# Reading an antibody interface on an Ssb-like OB fold

The surface this antibody Fv covers is made of strands, a short helix and neighbouring loops, with positively charged side chains set among hydrophobic ones. It belongs to a single-stranded DNA binding protein Ssb-like OB fold domain-containing protein from Dinophyceae. Every structure and binding effect here comes from computational prediction, and none is measured.

Target sequence: MASQSSTFVKVASIRPDSVHVNAIVKVLSCEAKLQCFVEGGDLSNASRFSRLVVGDETGTVMLQIGIQHHKLCDPGATVVLRGAHVETFCGQIRLGLGRWGRLTPVEDAAFVPNTSNDISAVDYALVAT

Starting binder: VH: EVQLQQSGAELVKPGASVKLSCTASGFDVLFYYIHWVKQRPEKGLEWIGRIYSLLGTIKYDPKFQDKATITADTSSNTAYLQLSSLTSEDTAVYYCAGSEEKYLEYWGQGTTLTVSS VL: DIQMTQSPASLSASVGETVTITCRASGNIDGFLAWYQQKQGKSPQLLVYNADFLADGVPSRFSGSGSGTQYSLKINSLQPEDFGSYYCQHSYTYPWTFGGGTKLEIK

Predicted structure:
Amino acid sequence: MASQSSTFVKVASIRPDSVHVNAIVKVLSCEAKLQCFVEGGDLSNASRFSRLVVGDETGTVMLQIGIQHHKLCDPGATVVLRGAHVETFCGQIRLGLGRWGRLTPVEDAAFVPNTSNDISAVDYALVAT
Amino acid sequence: EVQLQQSGAELVKPGASVKLSCTASGFDVLFYYIHWVKQRPEKGLEWIGRIYSLLGTIKYDPKFQDKATITADTSSNTAYLQLSSLTSEDTAVYYCAGSEEKYLEYWGQGTTLTVSS
Amino acid sequence: DIQMTQSPASLSASVGETVTITCRASGNIDGFLAWYQQKQGKSPQLLVYNADFLADGVPSRFSGSGSGTQYSLKINSLQPEDFGSYYCQHSYTYPWTFGGGTKLEIK
Repeated sequence: MASQSSTFVKVASIRPDSVHVNAIVKVLSCEAKLQCFVEGGDLSNASRFSRLVVGDETGTVMLQIGIQHHKLCDPGATVVLRGAHVETFCGQIRLGLGRWGRLTPVEDAAFVPNTSNDISAVDYALVAT
Repeated sequence: EVQLQQSGAELVKPGASVKLSCTASGFDVLFYYIHWVKQRPEKGLEWIGRIYSLLGTIKYDPKFQDKATITADTSSNTAYLQLSSLTSEDTAVYYCAGSEEKYLEYWGQGTTLTVSS
Repeated sequence: DIQMTQSPASLSASVGETVTITCRASGNIDGFLAWYQQKQGKSPQLLVYNADFLADGVPSRFSGSGSGTQYSLKINSLQPEDFGSYYCQHSYTYPWTFGGGTKLEIK
């Protein structure tokens, strides 16, 4: 019987093979973006999303979320991520919520994000595990 | 499915205290805001406050700061609203509501509190 | 504290009509506004969140709009199940506050 994970991790421990990531992070930047999807050969489709940089005292990571969450994520805000997934693009990682991930805005966090360790900038094709 | 089950109706005397309960199923109270809302027939809906158990934070409307105490027991997946020094102005239906974001997504069925001598 | 002024307080309409309910905030709430429906004898239910997003299972005849301090709920082609009370509520700052409500009655 699988149990629901409640284990929270720090950003620096997130790896390409990490699953169901739970973390408490601050938003460093948040931009609304437009992404076109190719479905069945139709290149005119588009979806809107928010691209964030988030972090805790151990590092920062890129996060992409549906646009319906954009207004919750002003720079300086703190959020609780539950069940985020790791995506790899060109050897670099980022987080997404997908259909299972959850984002909860919270107001009380005392940590300062570590901007000197951007784990989304690491090329994991070159890193031994 | 997601449900919030509230405790049954209460009839209490002025000056007493009462503790109302709200038990969640289908989600873990630890990760949700649990809010309490008061409704009197002529007064509409009033937000009392909320608890967020993961971080242990509680907020109240100042009007209820000295009247209401919100707690939760994550092991029983239950939130509580305690009302003290009851008066006839506390006669109302009290709702709990759960949410992960900034709106009230799931509502309990309400608990009727009657304060009468 | 931000206060919500909701109008009208009551409204009579026939099945098939279109109605609009409005809420004005005493200060900017930046789209942090929800709409709730409460049928007689029942608990409130979420209709719209973040001003214009429909909650799951809500019919598309409902729509929310607005920004800044002014917001509206529109109900197209009223159905018998739409009669009841409607409340707006801001969640921009604590304390959260509700509008005074709109009782929608069948004509």

Binder residues are marked HC (heavy chain) or LC (light chain), and unmarked residues are the target's. Numbering runs sequentially along each chain. Each mutant is compared with the parent sequence, the best design so far.

At the start, HC CDR1 and CDR2 cover F8, V80, R82 and the stretch from T104 to V106. HC CDR3 reaches from R82 and R102 to L72 in the helix, while the LC meets Q68, K71 and L72.

## HC F31M, HC E100D and LC F32Y

This mutant is predicted to bind about as strongly as the parent sequence, which stays in place. HC M31 keeps the contacts with F8 and R82. The shorter HC D100 in CDR3 retains the salt bridge to R102 but loses the one to R82. LC Y32 in CDR1 stays against K71, trading contact with L72 for a hydrogen bond to the K71 backbone. Gains and losses may cancel.

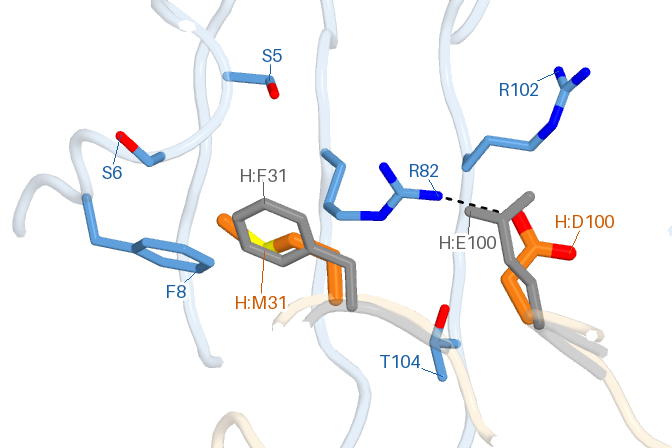
HC E100D and HC F31M near F8, R82, R102 and T104, with old side chains gray, new ones orange and target residues blue. The close-ups each come from a single predicted structure, whose polar contacts are dashed; the text goes by what most predictions agree on, which may be fewer bonds.

## HC F31V, HC Y33V and HC L55G

With these substitutions, the binder is predicted to bind far less readily, and no reliable placement emerges. In the parent sequence, HC F31 covers F8 and R82, HC Y33 lies against T104 and hydrogen-bonds to the P105 backbone, and HC L55 meets V106. Shrinking all three plausibly strips away too much contact.

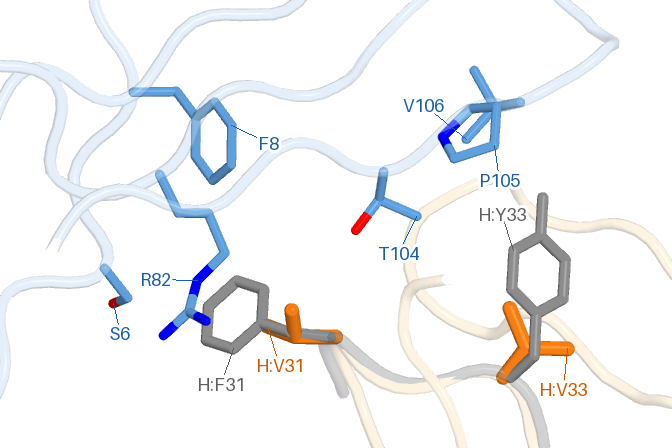
HC F31V and HC Y33V overlaid on the parent pose, near F8, R82, T104 and P105.

## HC Y33L, HC Y52H and HC E101I

Here, predicted binding weakens sharply, leaving the pose uncertain. Leucine and isoleucine cannot make the side-chain hydrogen bonds of HC Y33 to P105 and HC E101 to H69. Histidine also offers less surface than HC Y52 in CDR2 lays against T104 and V106. Any of these losses could matter.

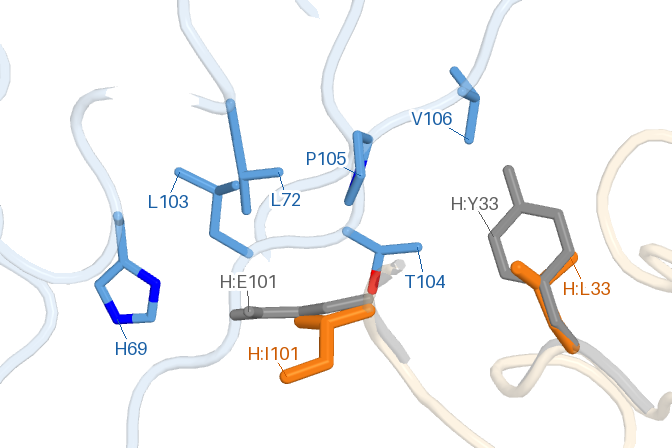
HC E101I and HC Y33L overlaid on the parent pose, near H69, L72, T104 and P105.

## HC E100F and LC F32Y

The computed verdict for this pair is much worse binding, with no dependable pose. Phenylalanine cannot form the salt bridges of HC E100 to R82 and R102, while LC Y32 adds a hydroxyl beside K71. The lost charge may be costly in this setting, though the pair does not isolate it.

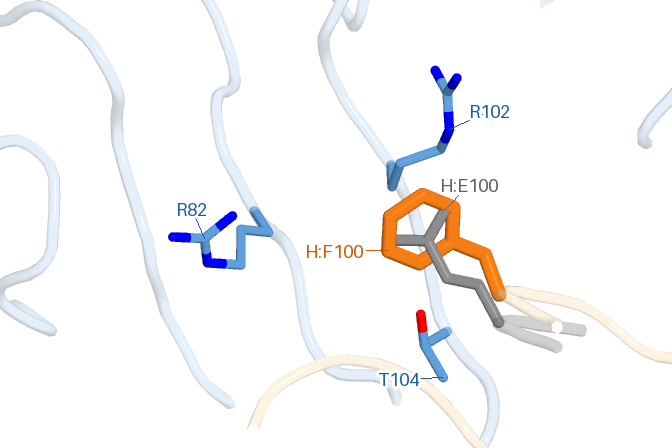
HC E100F with R82, R102 and T104.

## HC E100Y and HC E101Y

For this mutant, modelled binding deteriorates greatly, and its position on the target is unresolved. Two neighbouring CDR3 acids, one paired with the arginines and one with H69, become bulky rings. Lost polar contacts and crowding are both possible causes.

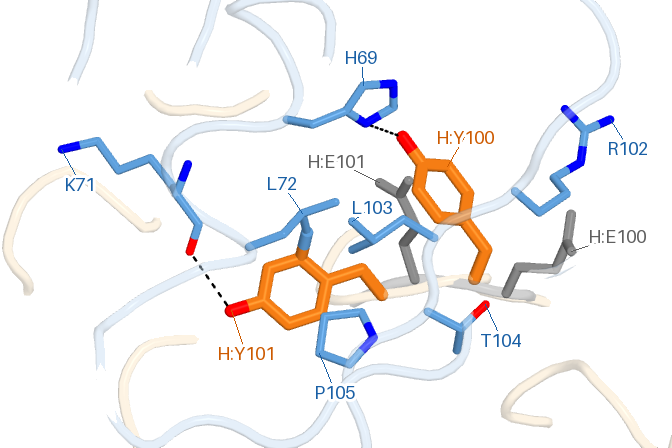
HC E100Y and HC E101Y near H69, L72, R102 and T104.

## HC K102Y and LC F32Y

This mutant is predicted to bind more strongly, and it becomes the parent sequence. HC Y102 in CDR3 keeps the lysine's contacts with L72 and P105 and adds K71. A neutral ring plausibly suits this hydrophobic patch better than a positive charge near K71. LC Y32 again gives up L72 and hydrogen-bonds to the K71 backbone, while LC F53 gains H70.

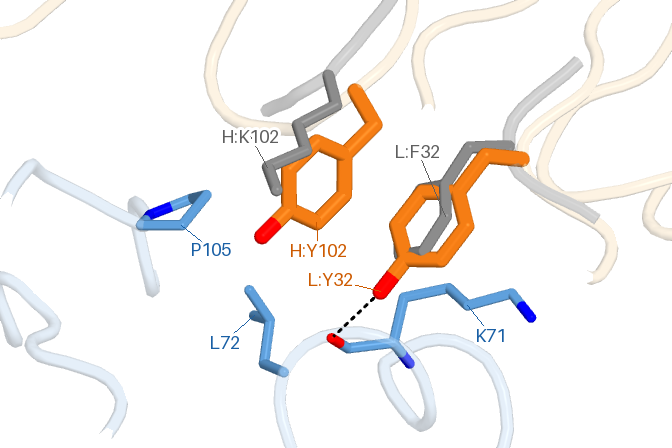
HC K102Y and LC F32Y with K71, L72 and P105.

## HC E100S and LC D30E

Carrying these substitutions, the binder is expected to bind much as before, so the parent sequence stands. HC S100 loses the salt bridge and packing with R102 but keeps its backbone hydrogen bond to T104. HC Y32 gains a hydrogen bond to R102, perhaps compensating. LC E30 preserves the backbone hydrogen bond to K71. An acid at HC 100 appears dispensable here.

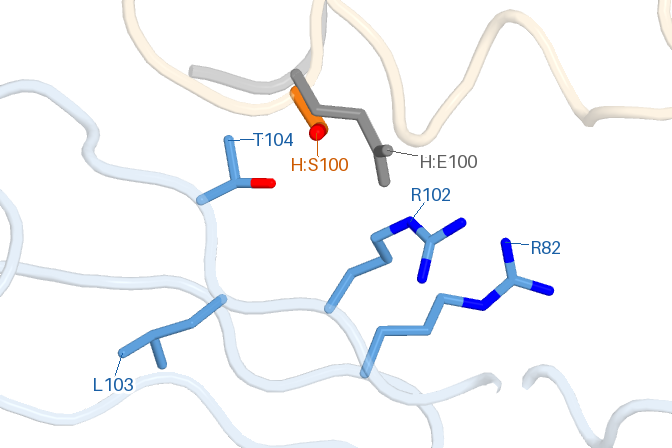
HC E100S with R82, R102, L103 and T104.

## HC L54Y, HC Y102V, LC D30H and LC Y49K

With these four, modelled binding falls steeply, and no convincing complex forms. Valine removes the ring that spans K71, L72 and P105, while tyrosine may crowd V80. The LC loses an acid beside K71 and gains a lysine at the framework position facing Q68, which may suit this basic surface poorly.

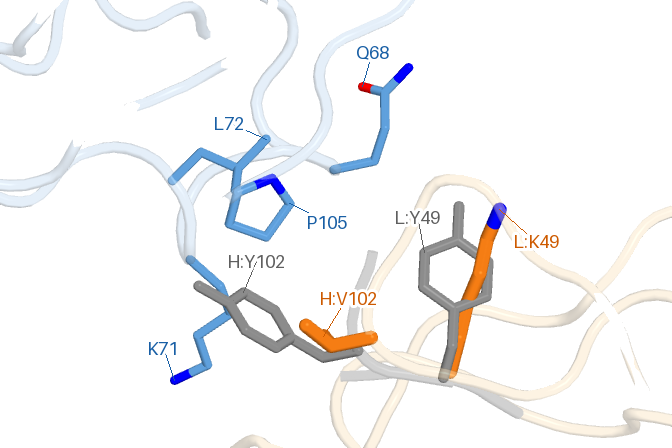
HC Y102V and LC Y49K overlaid on the parent pose, near Q68, K71, L72 and P105.

## HC F31W, HC L55M, HC E100F and LC Y32D

The predicted verdict is improved binding, and all four substitutions enter the parent sequence. The larger HC W31 keeps F8 and R82 and extends to S6, N22 and V80. HC M55 still meets V106. HC F100 gives up the salt bridge but stays against R102 and keeps the backbone bond to T104. LC D32 and LC D30 both form salt bridges with K71.

Aromatic rings can lie favorably along arginine side chains, which may help at R82 and R102. Since HC E100F also appears in an earlier, much poorer mutant, its effect seems to depend on the surrounding sequence.

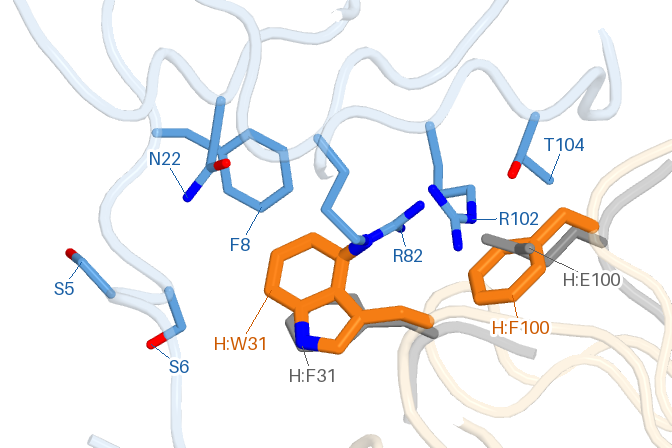
HC F31W and HC E100F near S6, F8, N22, R82, R102 and T104.

## HC W31F, HC F100E, HC Y102F and LC D32I

For this mutant, computed binding deteriorates markedly, and the pose shifts. HC F31 reaches only F8 and R82, LC I32 touches K71 without a salt bridge, and HC K59 loses its pairing with E107. HC F102 keeps the tyrosine's contacts. HC E100 regains the salt bridge to R102, apparently too little to offset the losses.

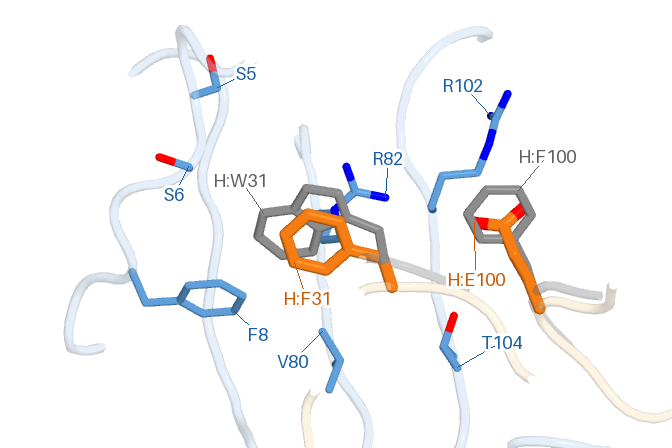
HC W31F and HC F100E near F8, V80, R82, R102 and T104.

## HC Y102W and LC Y49F

This mutant is expected to bind about equally well, and neither substitution is kept. HC W102 covers K71, L72 and P105 as tyrosine does, and LC F49 still rests against Q68. Both sites seem to need the ring more than the hydroxyl.

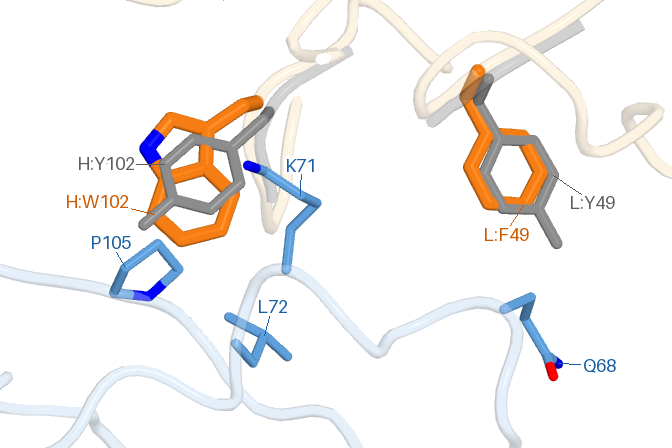
HC Y102W and LC Y49F with Q68, K71, L72 and P105.

## HC Y52V, HC T57K and LC N50S

The binder is now predicted to engage the target far less readily, without a trustworthy pose. Valine removes the ring over T104 and V106. Serine may be too short to replace LC N50 in CDR2, which touches K71 and hydrogen-bonds to the Q68 backbone. HC T57 only grazes E107, and any attraction from a lysine there does not rescue the mutant.

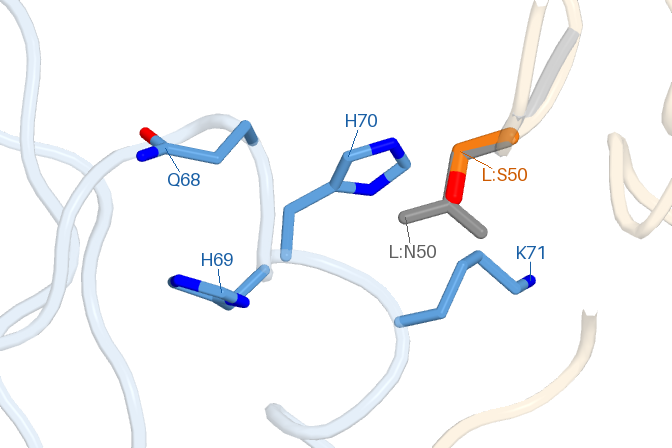
LC N50S overlaid on the parent pose, near Q68, H69, H70 and K71.

## HC L30T, HC Y103H and LC D32Y

With these substitutions, predicted binding improves, giving a new parent sequence. HC L30 has no lasting target contact, whereas HC T30 hydrogen-bonds to R82 through both backbone and side chain, a plausible source of the gain. HC H103 loses the tyrosine's faint contact with H69, and LC Y32 rests against K71 in place of a salt bridge. HC W31 leaves F8 and V80 and gains R102.

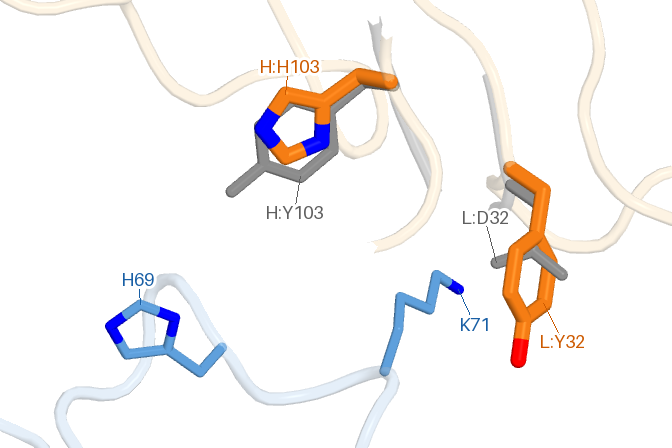
LC D32Y and HC Y103H with H69 and K71.

## HC F100M, LC D30T and LC Y49W

The computed verdict is worse binding. HC M100 keeps the contacts with R102 and T104, LC T30 keeps the backbone bond to K71, and LC W49 adds H69 to Q68. LC N50 loses its packing against K71, but the contacts do not clearly explain the decline.

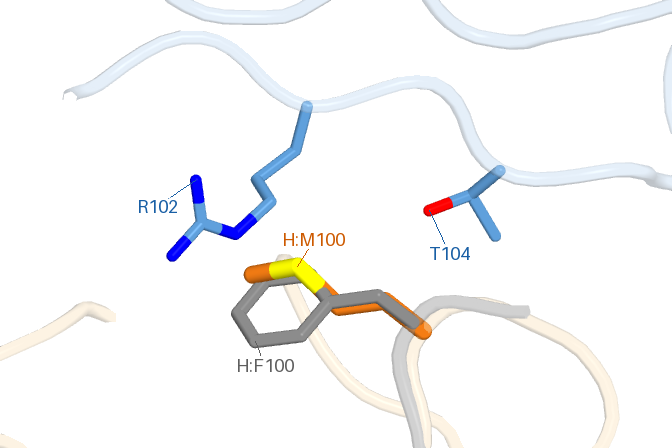
HC F100M with R102 and T104.

## HC W31F, HC F100E and HC Y102K

For this mutant, modelled binding deteriorates severely. HC F31 holds R82 and adds a backbone hydrogen bond there but loses R102, while HC T30 loses its bonds to R82. HC K102 retains only P105, giving up K71 and L72. Although HC E100 restores the R102 salt bridge, losing contact at both the arginines and the helix likely outweighs it.

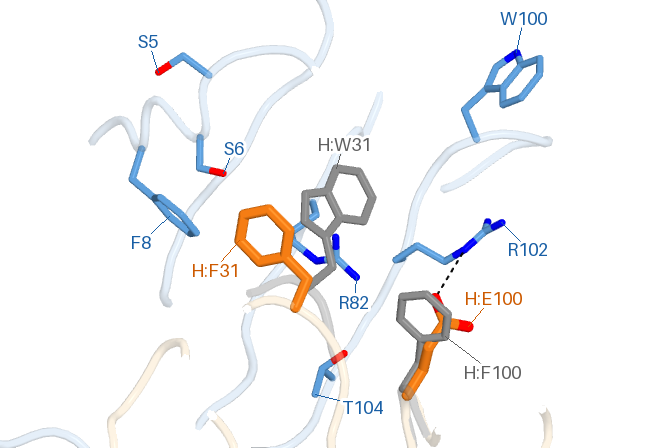
HC W31F and HC F100E near F8, R82, W100, R102 and T104.

## HC M55T and HC F100E

This mutant is predicted to bind less strongly. HC M55 reaches I24 and V106, whereas the short, polar threonine holds neither. HC E100 keeps the ring's contacts with R102 and T104 and adds a salt bridge. The uncovered hydrophobic patch is a plausible cause, but either substitution could contribute.

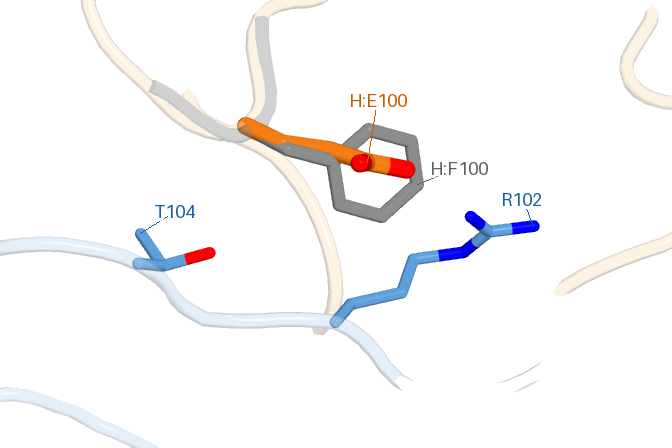
HC F100E with R102 and T104.

## HC W31Y, HC M55L and HC F100E

With these three, the binder is expected to bind less readily. HC Y31 keeps R82 but loses R102, HC L55 keeps V106 but loses I24, and HC T30 loses its backbone bond to R82. New salt bridges from HC E100 to R102 and HC R50 to E107 apparently fail to make up for the reduced coverage.

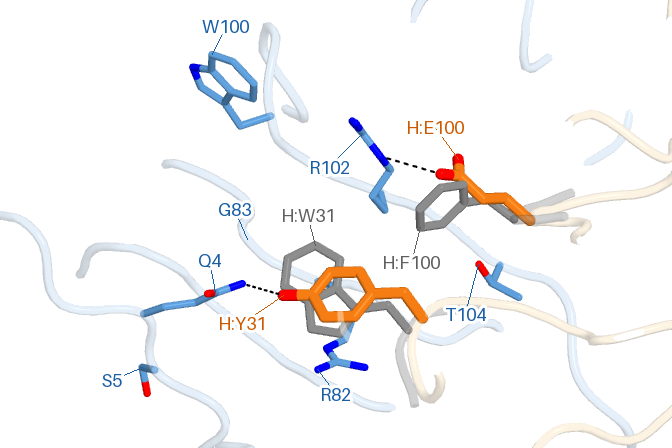
HC W31Y and HC F100E near R82, W100, R102 and T104.

## What the predictions favor

The best design is the mutant made by HC L30T, HC Y103H and LC D32Y. Relative to the start, it carries HC L30T, HC F31W, HC L55M, HC E100F, HC K102Y, HC Y103H and LC F32Y. It is predicted to bind far better, through a confidently modelled interface.

Final binder: VH: EVQLQQSGAELVKPGASVKLSCTASGFDVTWYYIHWVKQRPEKGLEWIGRIYSLMGTIKYDPKFQDKATITADTSSNTAYLQLSSLTSEDTAVYYCAGSFEYHLEYWGQGTTLTVSS VL: DIQMTQSPASLSASVGETVTITCRASGNIDGYLAWYQQKQGKSPQLLVYNADFLADGVPSRFSGSGSGTQYSLKINSLQPEDFGSYYCQHSYTYPWTFGGGTKLEIK

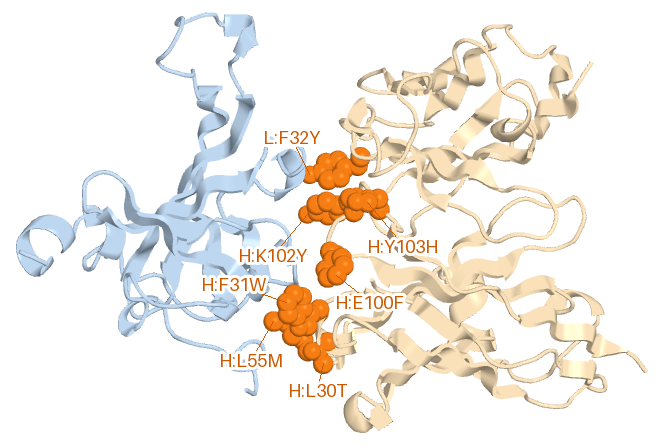
The whole final complex, with the target pale blue, the binder pale orange and side chains that differ from the start as orange spheres.

Because substitutions come in groups, preferences at single positions are inferences. Around R82 and R102, the predictions favor a small hydrogen-bonding residue at HC 30, tryptophan at HC 31 and, in that setting, phenylalanine at HC 100, whose backbone bonds to T104. Along T104 to V106, they favor the tyrosines at HC 33 and HC 52, with a long hydrophobic side chain at HC 55 reaching I24.

At the helix, they favor an aromatic ring at HC 102 across K71, L72 and P105, with HC E101 bonded to H69 and LC N50 to the Q68 backbone. LC 32 accepts either a ring or an acid against K71.

The things to avoid are shrinking the aromatic and hydrophobic contacts, returning lysine to HC 102, and giving up broad packing for a salt bridge to R102.